# A minibinder for a pectinesterase inhibitor domain

The target, a pectinesterase inhibitor domain-containing protein from rosids: MATTVLKNATDNLNYIEGLIKQTPDPQQERALADCAELYIPVVKYVLPQAIEALSRGHYGFAKYNIADVGKQADNCEKGFSGSSAKSPLTDRNKLVRNLSDIVVAIINVLVKG

The starting binder, 63 residues long: PESEAKEVLAEAMAQLLEARGYSPEYVSEEEFDENFEELDFDKPASFEDFFERFLEKVERDAQ

The site is mostly helical. Target Leu95, Leu99, Ile102, Ala105, Ile106, Val109 and Leu110 form a hydrophobic strip, bordered by polar residues such as Lys94, Asn98, Asp101, Asn108 and Lys112. The target's N-terminal segment, from Met1 to Asn8, lies alongside. The binder covers this surface with helix 1, helix 3 and the loop preceding helix 3.

All structures and binding effects here are model predictions, and experiments might show something different. Each variant is made from the current lead, at first the starting binder, and compared with it. Swaps are always in the binder, and target residues are identified as such.

## The hydrophobic strip and its border

The first variant combines Gln15Met and Glu48Gln. Gln15, in helix 1, rests against target Met1, while Glu48, in helix 3, contacts target Asn108 and forms a salt bridge with target Lys112. Predicted binding is essentially unchanged, and the swaps are not kept. Met15 still meets target Met1. Gln48 gives up the salt bridge but hydrogen-bonds to target Asn108 and touches target Val109, which binder Glu52 no longer does. These gains and losses may roughly cancel.

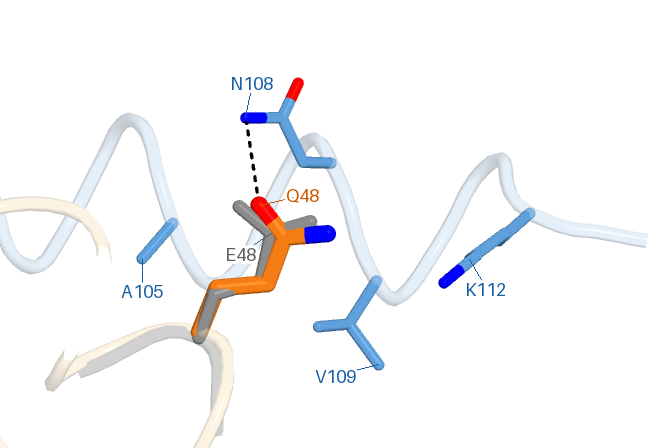
Glu48Gln beside target Asn108, Val109 and Lys112, with the old side chain gray, the new one orange and target residues blue. Here and below, any dashes link polar atoms that lie close in one sampled model; the text counts only contacts that most of the models share.

Leu9Gln, Phe41Tyr and Phe47Ile come next. Leu9 lies against target Ile102, the loop residue Phe41 against target Asn98, and Phe47 against target Asp101 and Ile102. This variant is predicted to weaken binding greatly, and the lead stands. No reliable binding arrangement emerges. A polar amide and a smaller side chain could both cover target Ile102 less well, but the three effects cannot be separated.

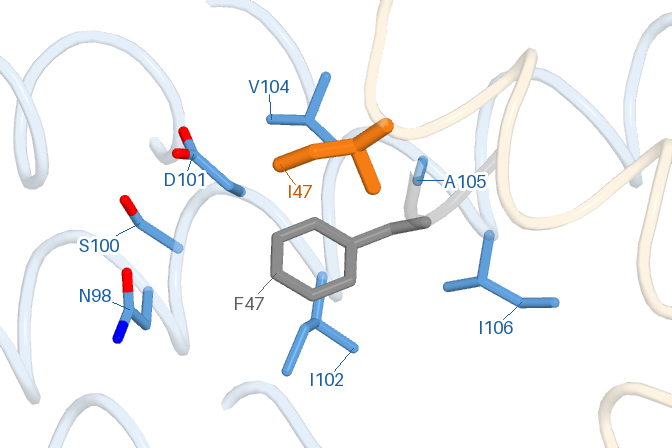
Phe47Ile, overlaid on the lead's pose, near target Asp101, Ile102 and Ala105.

Ala12Phe and Arg20Leu both alter helix 1. Ala12 sits against target Met1 and Ile106, and Arg20 hydrogen-bonds to the backbone of target Val109 and touches target Gly113. The pair underperforms badly in silico and is dropped. The model cannot place the binder with confidence. A phenyl ring may be too large for the space alanine occupies, and leucine cannot supply arginine's side-chain hydrogen bond.

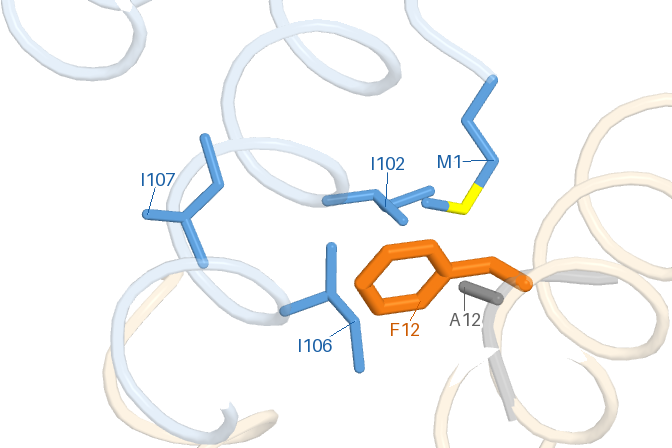
Ala12Phe, overlaid on the lead's pose, near target Met1, Ile102 and Ile106.

Another variant pairs Leu16Asp with Glu48Met. Leu16 nestles among target Ile106, Val109 and Leu110, and Glu48 is the partner of target Lys112. The calculation strongly disfavors the combination, so it is set aside. Its docking is uncertain. Putting a carboxylate among hydrophobic groups usually carries a high cost in lost hydration, which makes Asp16 a plausible cause, although Met48 also removes a salt bridge.

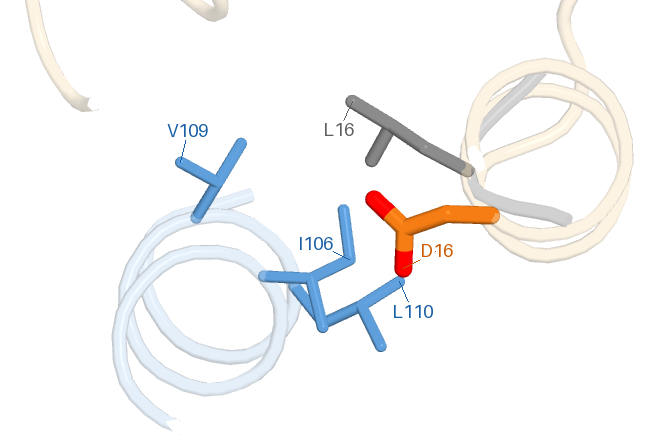
Leu16Asp, overlaid on the lead's pose, among target Ile106, Val109 and Leu110.

Ala12Gly, made alone, removes the methyl group that meets target Met1 and Ile106. The swap is predicted to strengthen binding greatly, and this variant becomes the current lead. Gly12 only grazes target Ile106. Binder Leu16 also loses contact with that residue, and Arg20 loses its backbone hydrogen bond. These losses do not explain the gain, especially as glycine tends to destabilize helices. Perhaps removing the side chain relieves crowding and lets the binder settle differently.

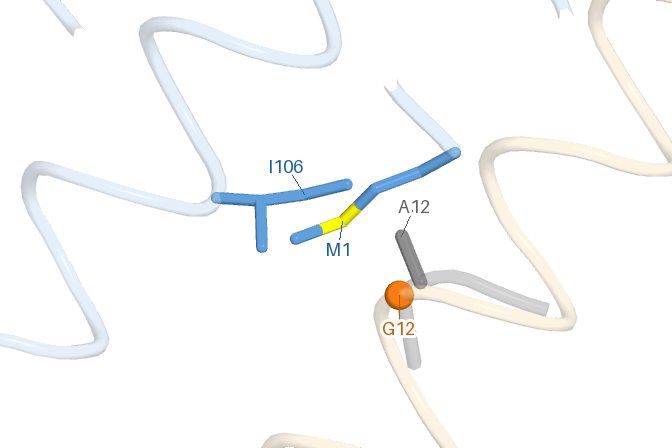
Ala12Gly opposite target Met1 and Ile106.

## The aromatic face of helix 3

Phe47Met and Glu48Phe change adjacent positions. In the current lead, Phe47 covers target Asp101 and Ile102, and Glu48 pairs with target Lys112. A large destabilization of the complex is predicted, and neither swap is retained. No dependable pose is found. The variant trades a rigid ring for a flexible chain and a salt bridge for a bulky nonpolar group, and either could contribute.

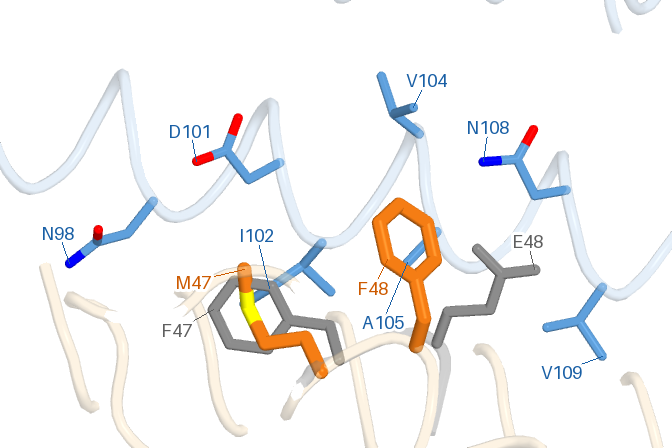
Phe47Met and Glu48Phe, overlaid on the lead's pose, near target Asp101, Ile102, Asn108 and Val109.

Pro1Lys, Glu4Arg and Phe51Lys each introduce a positive charge. Pro1 touches target Leu95, Glu4 forms a salt bridge with target Lys7 and a hydrogen bond with target Asn8, and Phe51 lies across target Ala105, Ile106 and Val109. The variant falls far short of the lead in silico and is discarded. Its position on the target is unresolved. Arg4 would face a like charge and Lys51 a hydrophobic surface, both probably unfavorable.

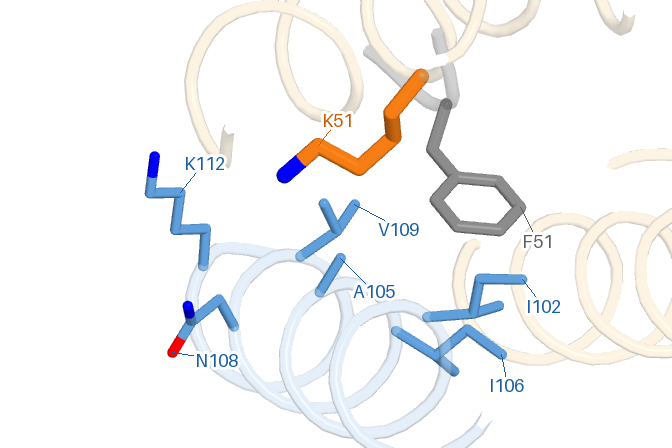
Phe51Lys, overlaid on the lead's pose, near target Ala105, Ile106 and Val109.

Phe51Ile changes only the ring that spans target Ala105, Ile106 and Val109. It is predicted to weaken binding, so phenylalanine stays. Ile51 reaches the same target residues, so the identity of its neighbors does not account for the difference. A smaller, branched side chain probably covers them less fully than a flat ring, which suggests that shape matters here as well as hydrophobicity.

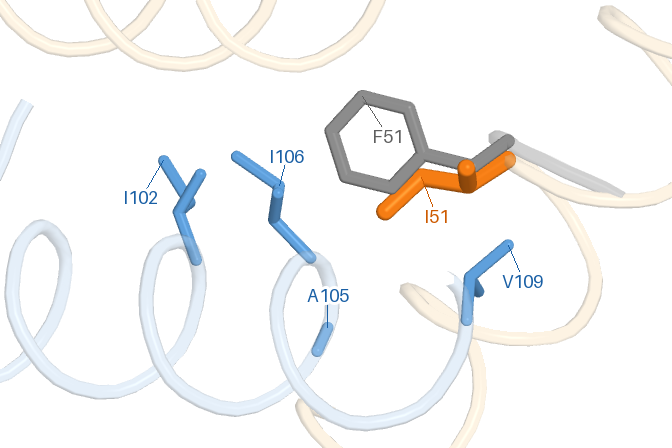
Phe51Ile against target Ile102, Ala105, Ile106 and Val109.

## Helix 1 and its neighbors across the interface

Ala5Pro, Gln15Ile and Tyr26Leu are introduced together. Ala5 just brushes target Leu99 and Ile102, Gln15 contacts target Met1, and the loop residue Tyr26 has no persistent target contact. The variant outperforms the current lead in silico and replaces it, carrying all three swaps forward. Pro5 sits against target Leu95 and Leu99, Ile15 lightly touches target Met1 and Leu110, and Leu26 makes no lasting contact. Binder Glu11 now meets target Met1. Proline is often tolerated near the start of a helix and may add useful packing here, though its contribution is not isolated.

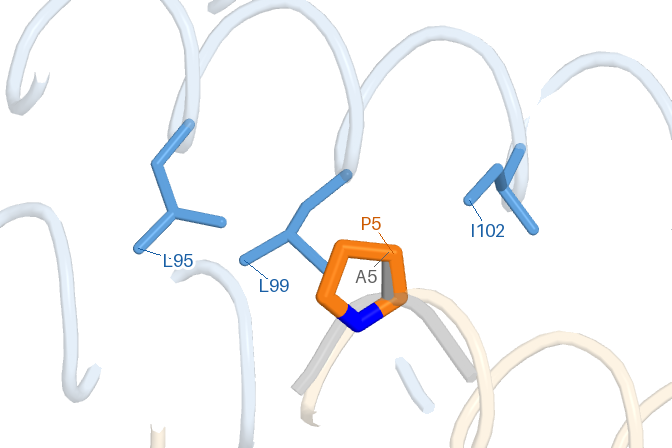
Ala5Pro beside target Leu95, Leu99 and Ile102.

The next swaps are Phe41Asn and Phe51Trp. Phe41 leans on target Asn98, and Phe51 on target Ala105, Ile106 and Val109. Together they are predicted to destabilize the complex severely, leaving the lead in place. The binder has no well-defined pose. Asparagine offers much less packing surface, while tryptophan may overfill the space at position 51.

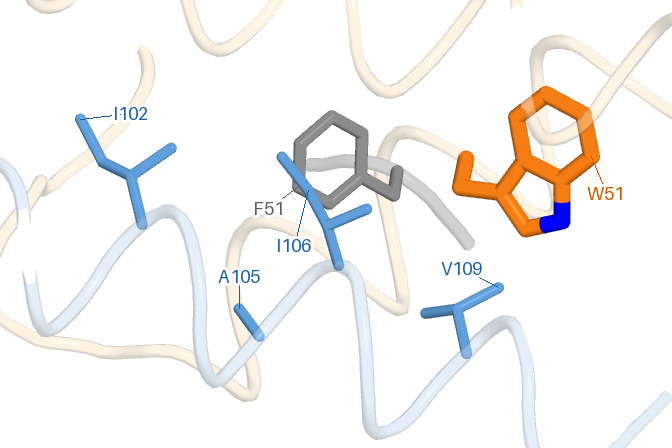
Phe51Trp near target Ile102, Ala105, Ile106 and Val109.

Glu11Asp, Gly12Phe and Phe51Met form another variant. Glu11 touches target Met1 and hydrogen-bonds to its backbone, Gly12 skims target Ile106, and Phe51 covers the strip around that residue. This set is heavily disfavored by the calculation and is not adopted. New contacts cannot be assigned with confidence. Crowding by Phe12 would fit the earlier results at that position, but the shorter reach of Asp11 and the loss of the ring at 51 may also matter.

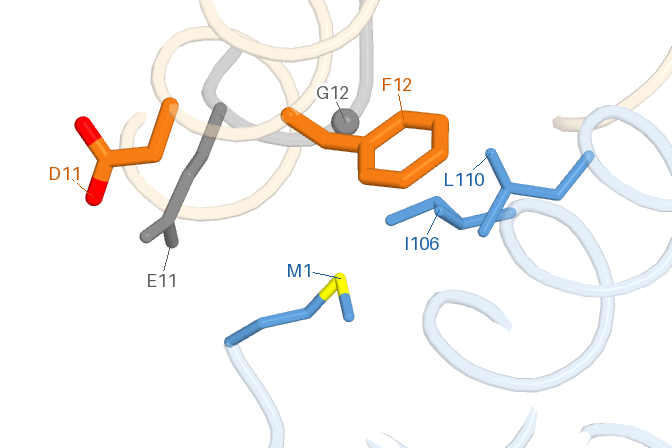
Gly12Phe and Glu11Asp near target Met1, Ile106 and Leu110.

Leu9Ser, Ile15Asn and Glu52Asp follow. Leu9 contacts target Ile102, Ile15 grazes target Met1 and Leu110, and Glu52 lies against target Val109 while forming a salt bridge with target Lys112. Binding is predicted to weaken sharply, and the lead is unchanged. The model finds no convincing placement. Serine and asparagine remove hydrophobic surface, and aspartate, though still negative, may be too short to reach the lysine.

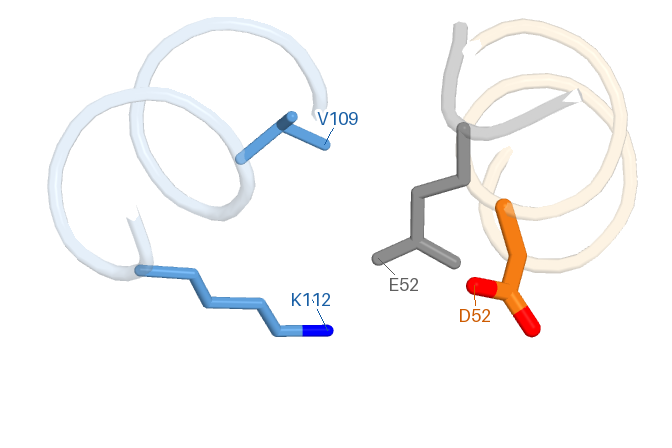
Glu52Asp, overlaid on the lead's pose, near target Val109 and Lys112.

## Helix 3 and the loop before it

Asp42Glu and Phe47Leu each preserve the general character of a side chain. Asp42, in the loop, forms a salt bridge with target Lys94, and Phe47 rests on target Asp101 and Ile102. The variant underperforms in silico and is left behind. Both new residues keep those partners, but binder Pro44 loses contact with target Asp101 and Phe41 gains contact with target Ile102. This suggests a local rearrangement, possibly around the smaller leucine, though Glu42 could share responsibility.

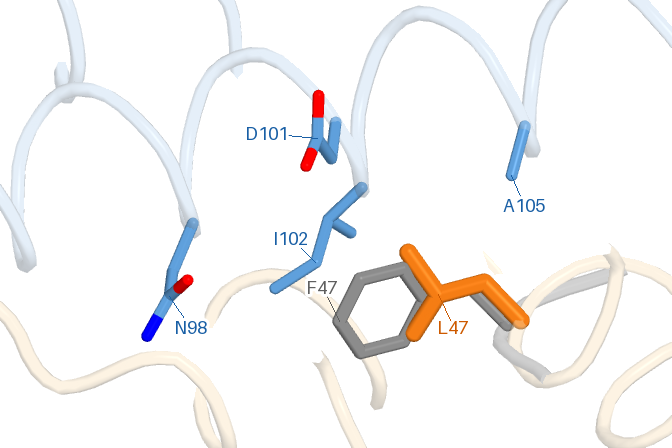
Phe47Leu near target Asn98, Asp101, Ile102 and Ala105.

Phe54Met and Lys57Arg lie farther along helix 3, where neither original residue has a sustained contact with the target. The calculation favors this variant, which becomes the current lead. Met54 and Arg57 make no sustained target contact either, so the interface offers no direct explanation. An effect on the binder's own packing or helix stability is possible.

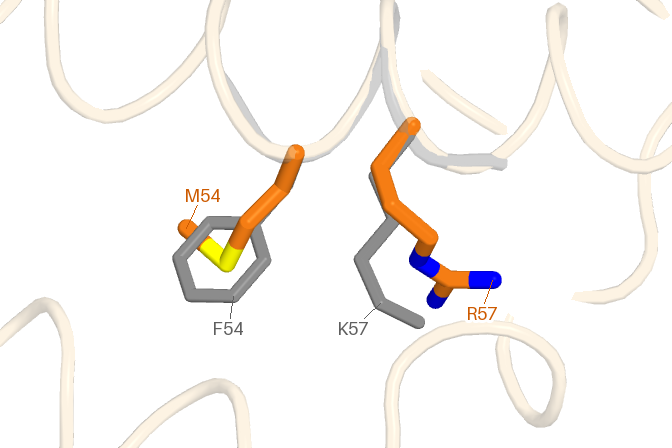
Phe54Met and Lys57Arg, with no target residue close enough to be drawn.

## The binder's N-terminal region and the strip

Pro5Phe is paired with Leu55Ala. Pro5 meets target Leu95 and Leu99, and Leu55, in helix 3, is at the fringe of target Val109. The pair is predicted to destabilize the complex and is not kept. Phe5 retains proline's partners and adds target Asn98, and binder Ile15 sits more firmly against target Met1 and Leu110. However, Ala55 has no lasting target contact, and binder Glu4 loses contact with target Thr4. The larger ring may shift helix 1, or trimming Leu55 may loosen the binder's own packing.

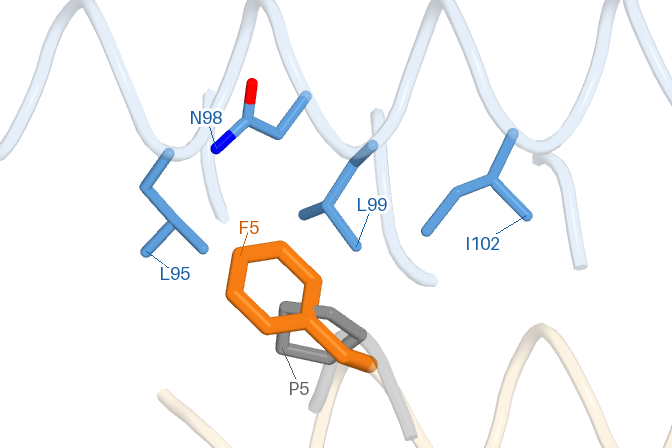
Pro5Phe beside target Leu95, Asn98, Leu99 and Ile102.

Pro1Ser, Pro5Ala and Phe51Leu are combined next. Pro1 now has no regular target contact, Pro5 lies against target Leu95 and Leu99, and Phe51 against target Ile106 and Val109. The variant underperforms by a wide margin in silico, so the lead holds. Ser1 brushes target Leu95, and Ala5 only skims target Leu99 and Ile102. Leu51 contacts target Ala105, Ile106 and Val109, but binder Glu48 loses its packing against target Ala105 and Asn108, and Glu4 its contact with target Thr4. Looser packing along both helices is a likely cause.

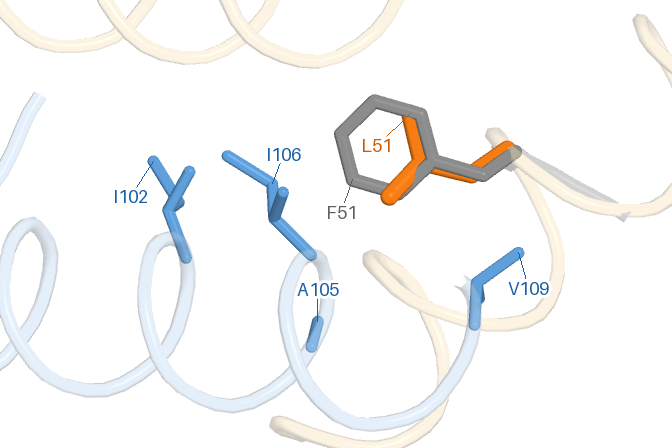
Phe51Leu against target Ile102, Ala105, Ile106 and Val109.

Val8Lys replaces a helix 1 residue surrounded by target Met1, Thr4, Leu99 and Ile102. The swap is disfavored by the calculation, and valine remains. Lys8 hydrogen-bonds to target Thr4 and still touches target Leu99, but no longer packs against target Met1 or Ile102. Binder Glu4 loses its salt bridge to target Lys7, Pro5 its contact with target Leu99, and Glu11 its hydrogen bond to target Met1. The long, charged chain apparently disturbs more than its hydrogen bond repays.

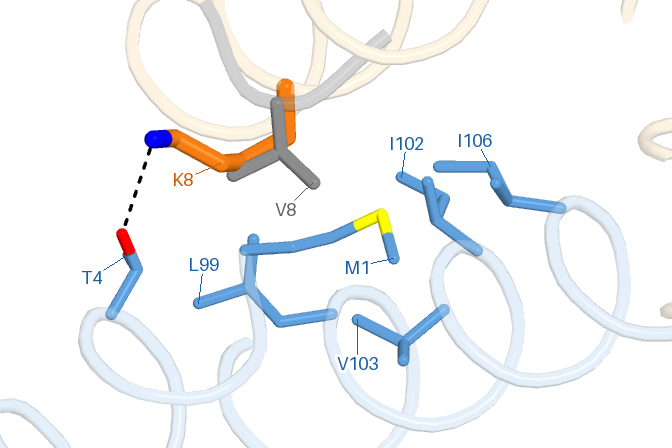
Val8Lys among target Met1, Thr4, Leu99 and Ile102.

## What the target asks of a binder

The best design overall carries Ala5Pro, Ala12Gly, Gln15Ile, Tyr26Leu, Phe54Met and Lys57Arg. It is predicted to bind far more strongly than the starting binder, with a confidently modelled interface.

Its sequence: PESEPKEVLAEGMAILLEARGYSPELVSEEEFDENFEELDFDKPASFEDFFERMLERVERDAQ

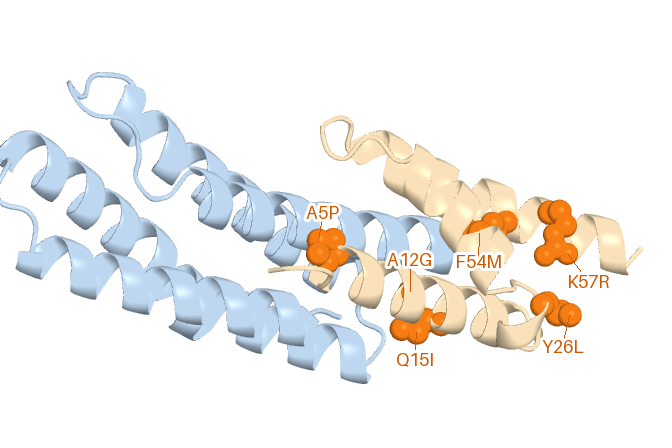
The final complex, with the target pale blue, the binder pale orange and side chains that differ from the start shown as orange spheres.

The predictions favor closely fitted hydrophobic side chains along the target's strip. Binder Pro5, Val8, Leu9 and Leu16 supply them from helix 1, Phe41 from the loop, and Pro44, Phe47 and Phe51 from helix 3. Single swaps support valine over lysine at 8, phenylalanine over isoleucine at 51 and, by a large margin, glycine over alanine at 12. Evidence for the other positions comes from combined swaps or modelled contacts alone.

Around the border, the favored design sets acidic residues against the target's lysines: Glu4 with target Lys7, Asp42 with target Lys94, and Glu48 and Glu52 with target Lys112. Binder Glu11 adds a hydrogen bond to the backbone of target Met1. Position 48 appears to have some latitude, since a variant containing glutamine there matches its parent in silico.

The calculations argue against bulk at position 12, charged or polar groups facing the hydrophobic strip, and replacement of the phenylalanines at 47 and 51, even by other nonpolar residues.